Designing a minibinder against a P22AR C-terminal domain-containing protein

The binder covers a mostly helical surface on a P22AR C-terminal domain-containing protein from Pasteurellaceae, where hydrophobic side chains lie beside charged ones. All structures and binding effects described here are computed predictions, not measurements.

Target sequence: MRKTGQYSLSQSVVKIEKLSKEHQTFIKNLVMDRTKMLPKEHQAKAAITQWSALKTHFGKSYKNINDDQFVEAVSLLARLPLEGELIINEPSKSEDYYLTESEFCKVAWAVFSAKQQNQLLEKLIEPLNAIQSRLTSDVWDYAREYKSTWQNGMEIMSRLAENLEVNRHSSLNLQRIKQHLADNQRLI

Starting binder sequence: GLSRAELRRRRNYRRFLRYARRYPKHAKLLREWAELIRKYPREATVADLDAVYNLGIQHFRYYRSQ

A model of the two together, with the target as the first chain:
Amino acid sequence: MRKTGQYSLSQSVVKIEKLSKEHQTFIKNLVMDRTKMLPKEHQAKAAITQWSALKTHFGKSYKNINDDQFVEAVSLLARLPLEGELIINEPSKSEDYYLTESEFCKVAWAVFSAKQQNQLLEKLIEPLNAIQSRLTSDVWDYAREYKSTWQNGMEIMSRLAENLEVNRHSSLNLQRIKQHLADNQRLI
Amino acid sequence: GLSRAELRRRRNYRRFLRYARRYPKHAKLLREWAELIRKYPREATVADLDAVYNLGIQHFRYYRSQ
């Protein structure tokens, strides 16, 4: 029954729908703060550009727009380029997460270790079978079961490494890892 | 399933909330930006949602640097 009881919108229609004082302050602060972020030689033009864009878009002072246009006003400012402005986000717009160099190296070596161990297991199958070892079936299962695991790990590490710049000033550990990933790609 | 824009809206919203938890001094500002993302019109593109997100992060970083 809530839907039919929620009909009372006359209050918003009868009252002036002007931008709330809180929202006015937000827009004012945003424009001024964004201006202050710029080098001084760009600030006057930046302030004019932002205020002019709002005035031109709405056809009136931003203080006189409807409050339900608040998001539209902020969206306009967000799309408005300013001279001298650097796009500052976290250094990249990466989707969710990133690793430090140290964390990358540690994970990469875990994957390389898994590869080495798996390849050793593959080499042990025939000798163990020849002496009729009870370990043969386990080793055969592990070698097959975990091969895709390290292959997937290598693919992930290679993708993560695509944009790393490794030079003579990078850690030796990182340089070795990048080389190992490159060698693995050549085996394909 | 969700459109690419709706996934981006949720990601940008959650990122502002994570910042608000990590930086309590600026949490009110960051939650205001999160609400802006949440209330953004349904027809918003990925580019629109990212533009608002980037402006909000820039605004937060300004106050953090003060």

At the start, helix 2 of the 66-residue binder rests on target F26, L30, F70, V71 and V74, while helix 3 reaches across target L30, D33, R34, M37 and A78. Each variant is made from, and compared with, the current lead, the best design so far.

What does L36I do in binder helix 2?

Prediction: The modelled interface improves, and this variant becomes the current lead. Isoleucine keeps leucine's contacts with target F26, F70 and V74 but leaves V71 as the binder shifts. Its branching near the backbone may fit this hydrophobic patch better.

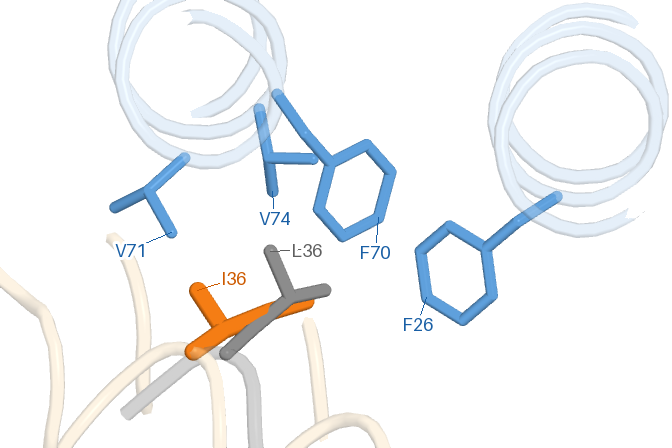
L36I beside target F26, F70, V71 and V74, with the old side chain gray, the new one orange and target residues blue. Only one of the repeated predictions is pictured each time, with dashes for its possible hydrogen bonds; some don't hold up in repeat predictions, and the text doesn't count them.

How does E32Q+Y63R fare, in helices 2 and 3?

Prediction: The pair is expected to help, and both substitutions are carried forward. Binder Q32 still lies against target F26, and a hydrogen bond to target E22 replaces the close approach of like charges. Binder R63 forms a salt bridge with target D33, where tyrosine made a hydrogen bond. Both plausibly suit these acidic neighbours, but neither can be credited alone.

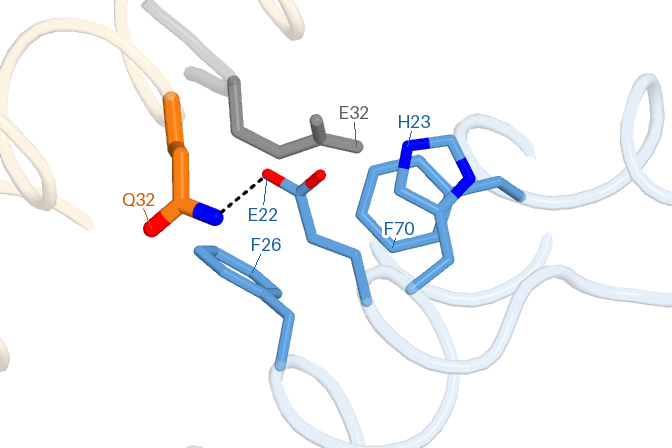
E32Q with target E22, H23, F26 and F70.

What follows from D48M+Y53A in helix 3?

Prediction: The modelled interface deteriorates sharply, so the current lead stays. Binder D48 only grazes target R79, whereas methionine lies against target V74 and A78, and the binder sits in a different orientation. Position 53 has no lasting target contact before or after. Methionine may favor a poorer arrangement, or the tyrosine may support the binder's fold.

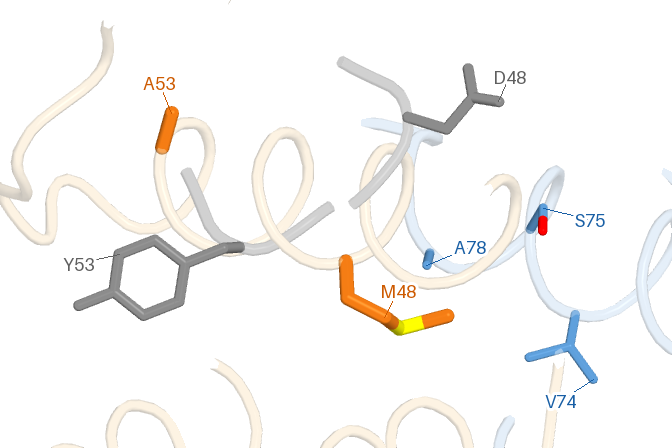
D48M+Y53A with target V74, S75 and A78, the old binder overlaid on the new pose.

What happens with Y40M, in the loop after helix 2?

Prediction: This substitution is predicted to be advantageous and joins the current lead. Methionine stays against target V71 but gives up tyrosine's packing and hydrogen bond with target S75. The binder shifts, and its V52 now meets S75, so a slimmer side chain may let helix 3 settle better.

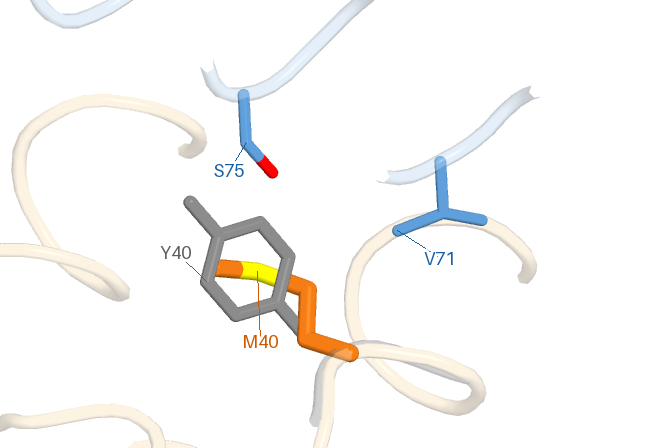
Y40M with target V71 and S75, the old binder overlaid on the new pose.

How does helix 3 respond to N54D+Q58I?

Prediction: The pair is predicted to be tolerated, without gain, and is not kept. Neither residue at binder position 54 holds a target contact, and isoleucine at 58 touches target M37 as glutamine does.

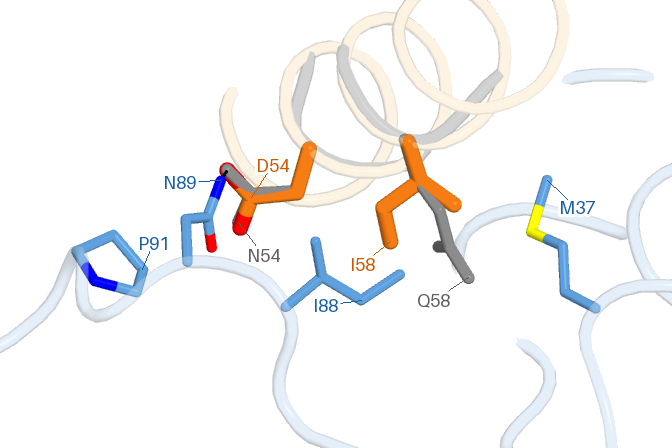
N54D+Q58I with target M37, I88, N89 and P91, the old binder overlaid on the new pose.

What about M40L+H59N, in the loop and helix 3?

Prediction: The modelled interface is about as good, and the current lead stays. Leucine preserves the contact with target V71. Asparagine packs less against target D33 than histidine does, but still hydrogen bonds to it and touches target L30.

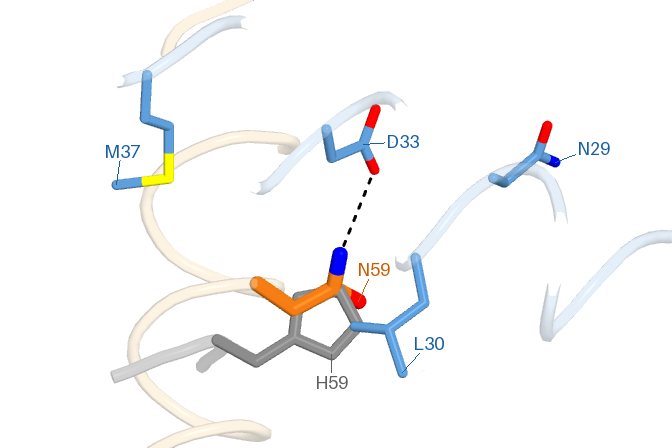
H59N with target N29, L30, D33 and M37.

What does R18F do in helix 1?

Prediction: It is expected neither to help nor to hurt, and is left out. Arginine only brushes target E155 and phenylalanine finds no stable partner, so little seems to be at stake.

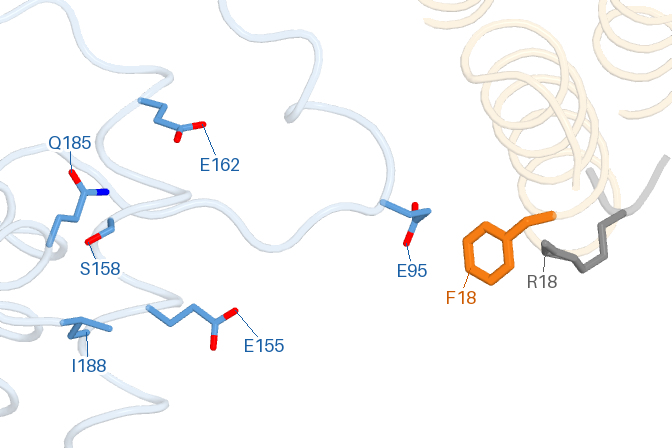
R18F with target residues including E155, S158 and E162.

How does K39L fare in helix 2?

Prediction: Modelled binding is essentially unchanged, so lysine stays. Leucine turns a glancing contact with target V71 into hydrophobic packing, yet the added contact brings no evident benefit.

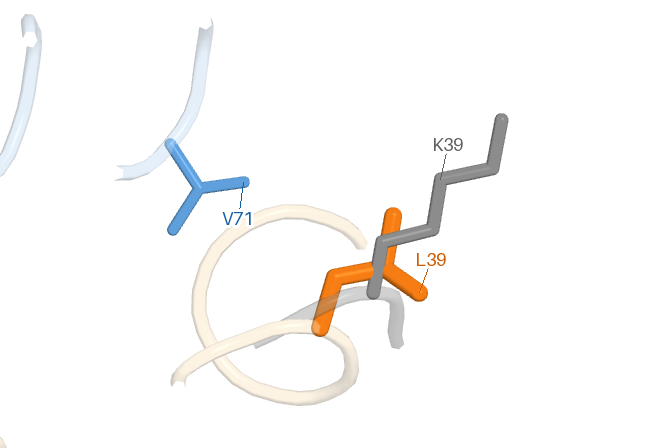
K39L with target V71.

What follows from A51G+H59S in helix 3?

Prediction: These substitutions are predicted to be tolerated, but are not adopted. Glycine nearly loses alanine's contact with target A78. Serine only skims target L30, D33 and M37, without histidine's hydrogen bond to D33. Binder R63 gains a contact with target N29, which might offset the losses.

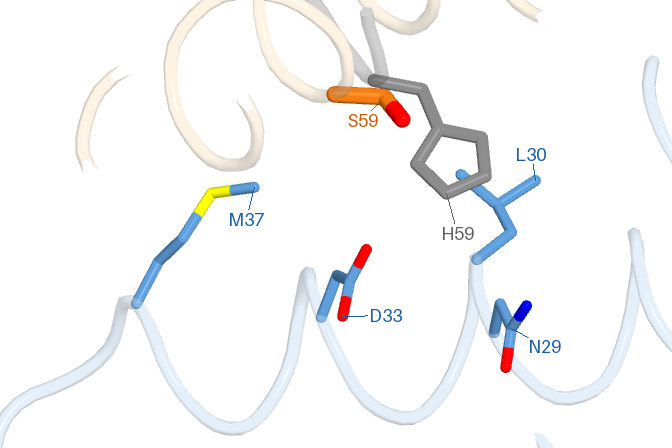
H59S with target N29, L30, D33 and M37.

What happens with Q32W in helix 2?

Prediction: The modelled interface holds level, and glutamine is retained. Tryptophan gives up the hydrogen bond to target E22 and extends the packing from target F26 to E22, H23 and F70. Broader coverage may balance the lost polar bond.

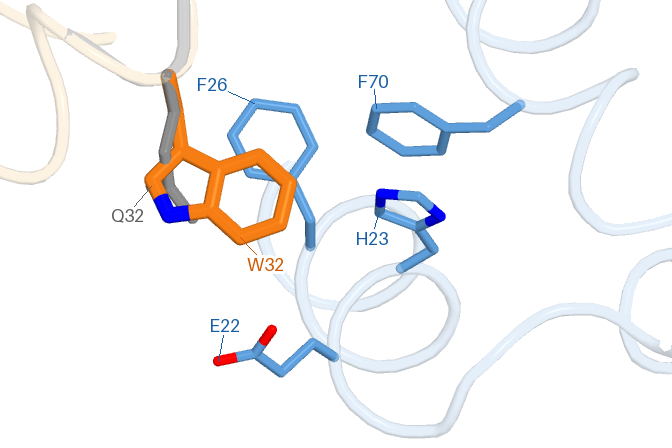
Q32W with target E22, H23, F26 and F70, the old binder overlaid on the new pose.

How does helix 3 respond to Q58R?

Prediction: Little change in binding is expected, and the current lead stands. Arginine loses glutamine's contact with target M37 and brings its positive charge near target R34. Both look unfavorable, so the contacts do not explain the neutral result.

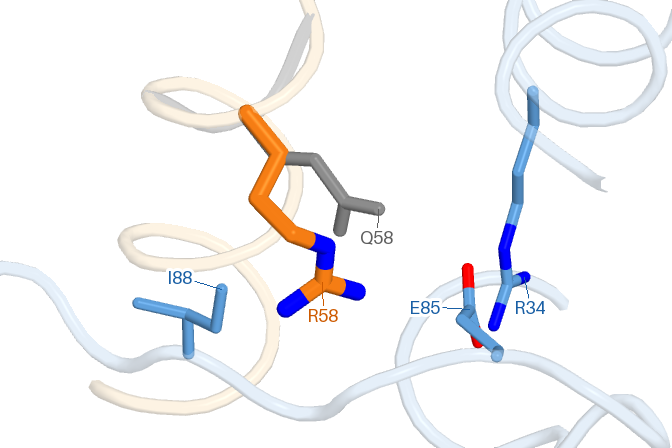
Q58R with target R34, E85 and I88, the old binder overlaid on the new pose.

What about M40I+L55D, in the loop and helix 3?

Prediction: The pair is predicted to be damaging and is dropped. Isoleucine still meets target V71. Binder L55 nestles among target L30, R34, L77 and A78, whereas aspartate packs only against A78 and forms a salt bridge with R34. Binder A51 also loses A78. Placing a charge in this largely hydrophobic site is the likelier cause, though it is not tested alone.

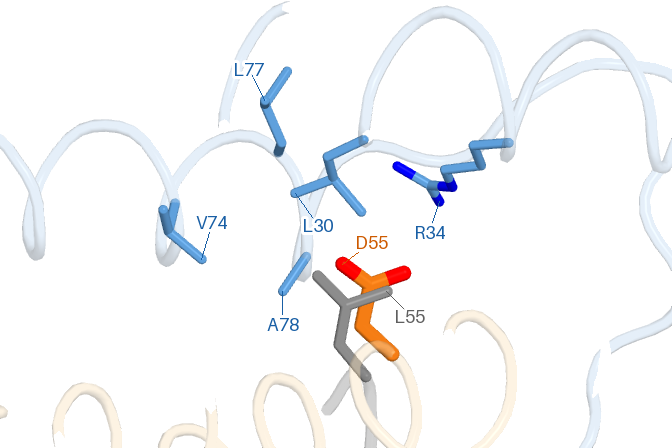
L55D with target L30, R34, V74, L77 and A78.

What does H59Q do in helix 3?

Prediction: It is predicted to be tolerated, with no gain, so histidine remains. Glutamine reproduces the packing against target L30 and D33 and the hydrogen bond to D33, which probably explains the tie.

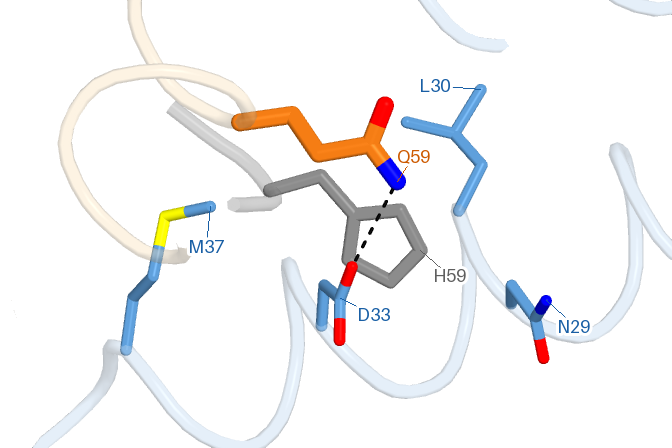
H59Q with target N29, L30, D33 and M37.

How does R22S fare in helix 1?

Prediction: Computed binding stays about the same, and the substitution is set aside. Neither arginine nor serine engages the target consistently.

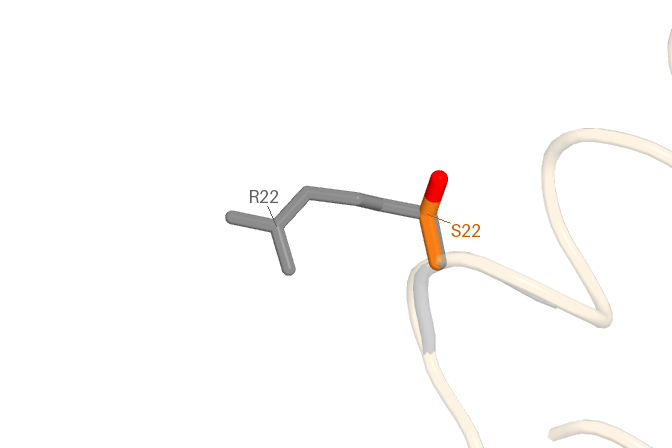
R22S, the old binder overlaid on the new pose, with no target residue near enough to draw.

What happens with Y19H in helix 1?

Prediction: The change is expected to be neutral and is not kept. Tyrosine rests on target E155 and histidine has no lasting contact, suggesting that this packing contributes little.

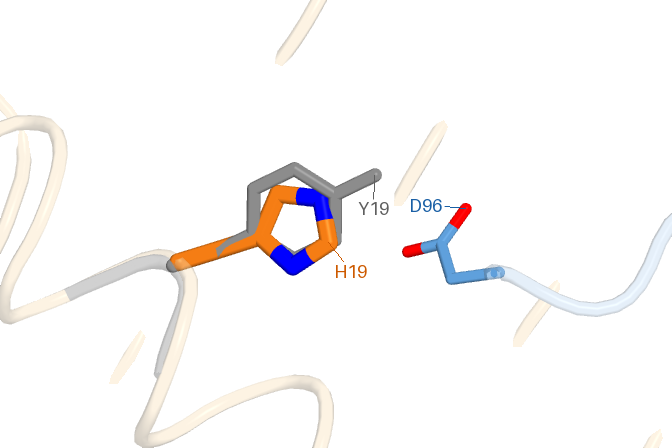
Y19H with target D96, the old binder overlaid on the new pose.

What follows from R21N in helix 1?

Prediction: The modelled interface neither improves nor deteriorates, leaving the current lead in place. Neither side chain holds on to the target. Binder R63 gains packing against target D33 as the pose shifts, with no apparent benefit.

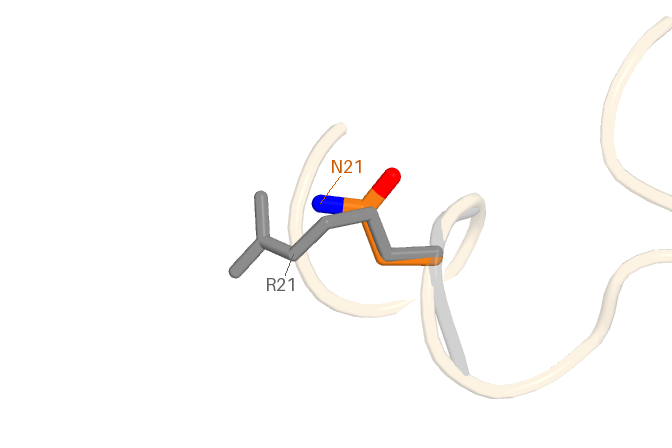
R21N, the old binder overlaid on the new pose, with no target residue near enough to draw.

What about R21K at the same position?

Prediction: Lysine is also predicted to be tolerated and is not adopted. It keeps the positive charge and, like arginine, has no regular target partner. A new contact between binder N54 and target N89 seems to add little.

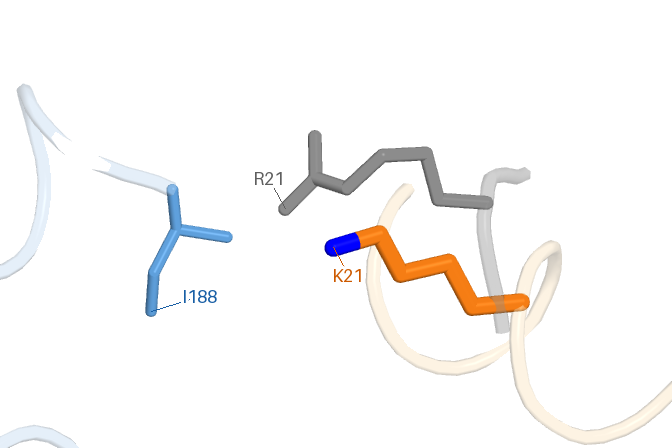
R21K with target I188.

How does I36M+H59F fare, in helices 2 and 3?

Prediction: With this pair, predicted binding is weaker, and the current lead stays. Methionine touches target F26, F70 and V74, as isoleucine does. Phenylalanine lies against target N29, L30 and D33 but cannot make histidine's hydrogen bond, and binder L55 loses target L77. Since serine at 59 also lacks that bond and is tolerated, a bulky nonpolar ring beside D33 or a poorer fit at binder position 36 is a likelier explanation.

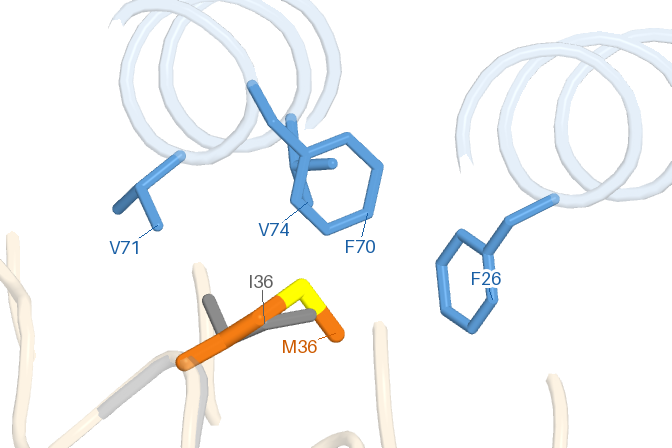
I36M with target F26, F70, V71 and V74, the old binder overlaid on the new pose.

The best design overall carries E32Q+L36I+Y40M+Y63R. Its predicted binding is far stronger than that of the start, and its interface is modelled with confidence.

Final binder sequence: GLSRAELRRRRNYRRFLRYARRYPKHAKLLRQWAEIIRKMPREATVADLDAVYNLGIQHFRYRRSQ

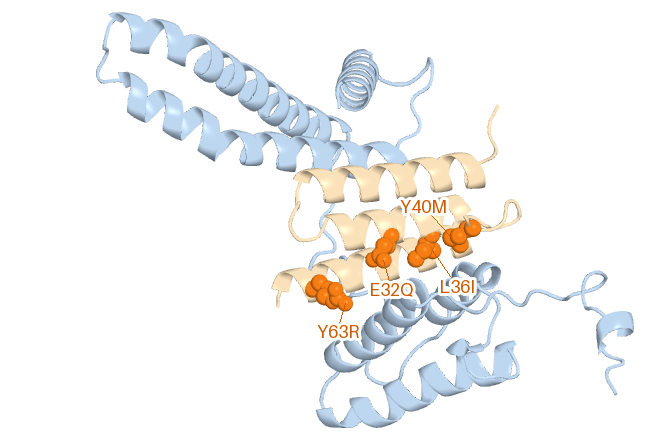
The final complex, with the target pale blue, the binder pale orange and side chains that differ from the start as orange spheres.

Against this target, the predictions favor a hydrophobic core in which binder W33, I36 and L55 cover target F26, L30, F70, V74, L77 and A78, although W33 is never varied. They prefer isoleucine to leucine at binder position 36, and methionine to tyrosine at 40, beside target V71. At the acidic edges, they favor the combination of a neutral hydrogen-bonding residue at binder position 32, facing target E22, and a positive one at 63, facing target D33. Tryptophan also serves at 32.

Binder position 59 accepts small or medium polar side chains, while 39, 58 and the tested positions of helix 1 are permissive. The predictions argue against a negative charge at 55, methionine at 36 with phenylalanine at 59, and especially D48M+Y53A, with the caution that each of these warnings rests on a paired change.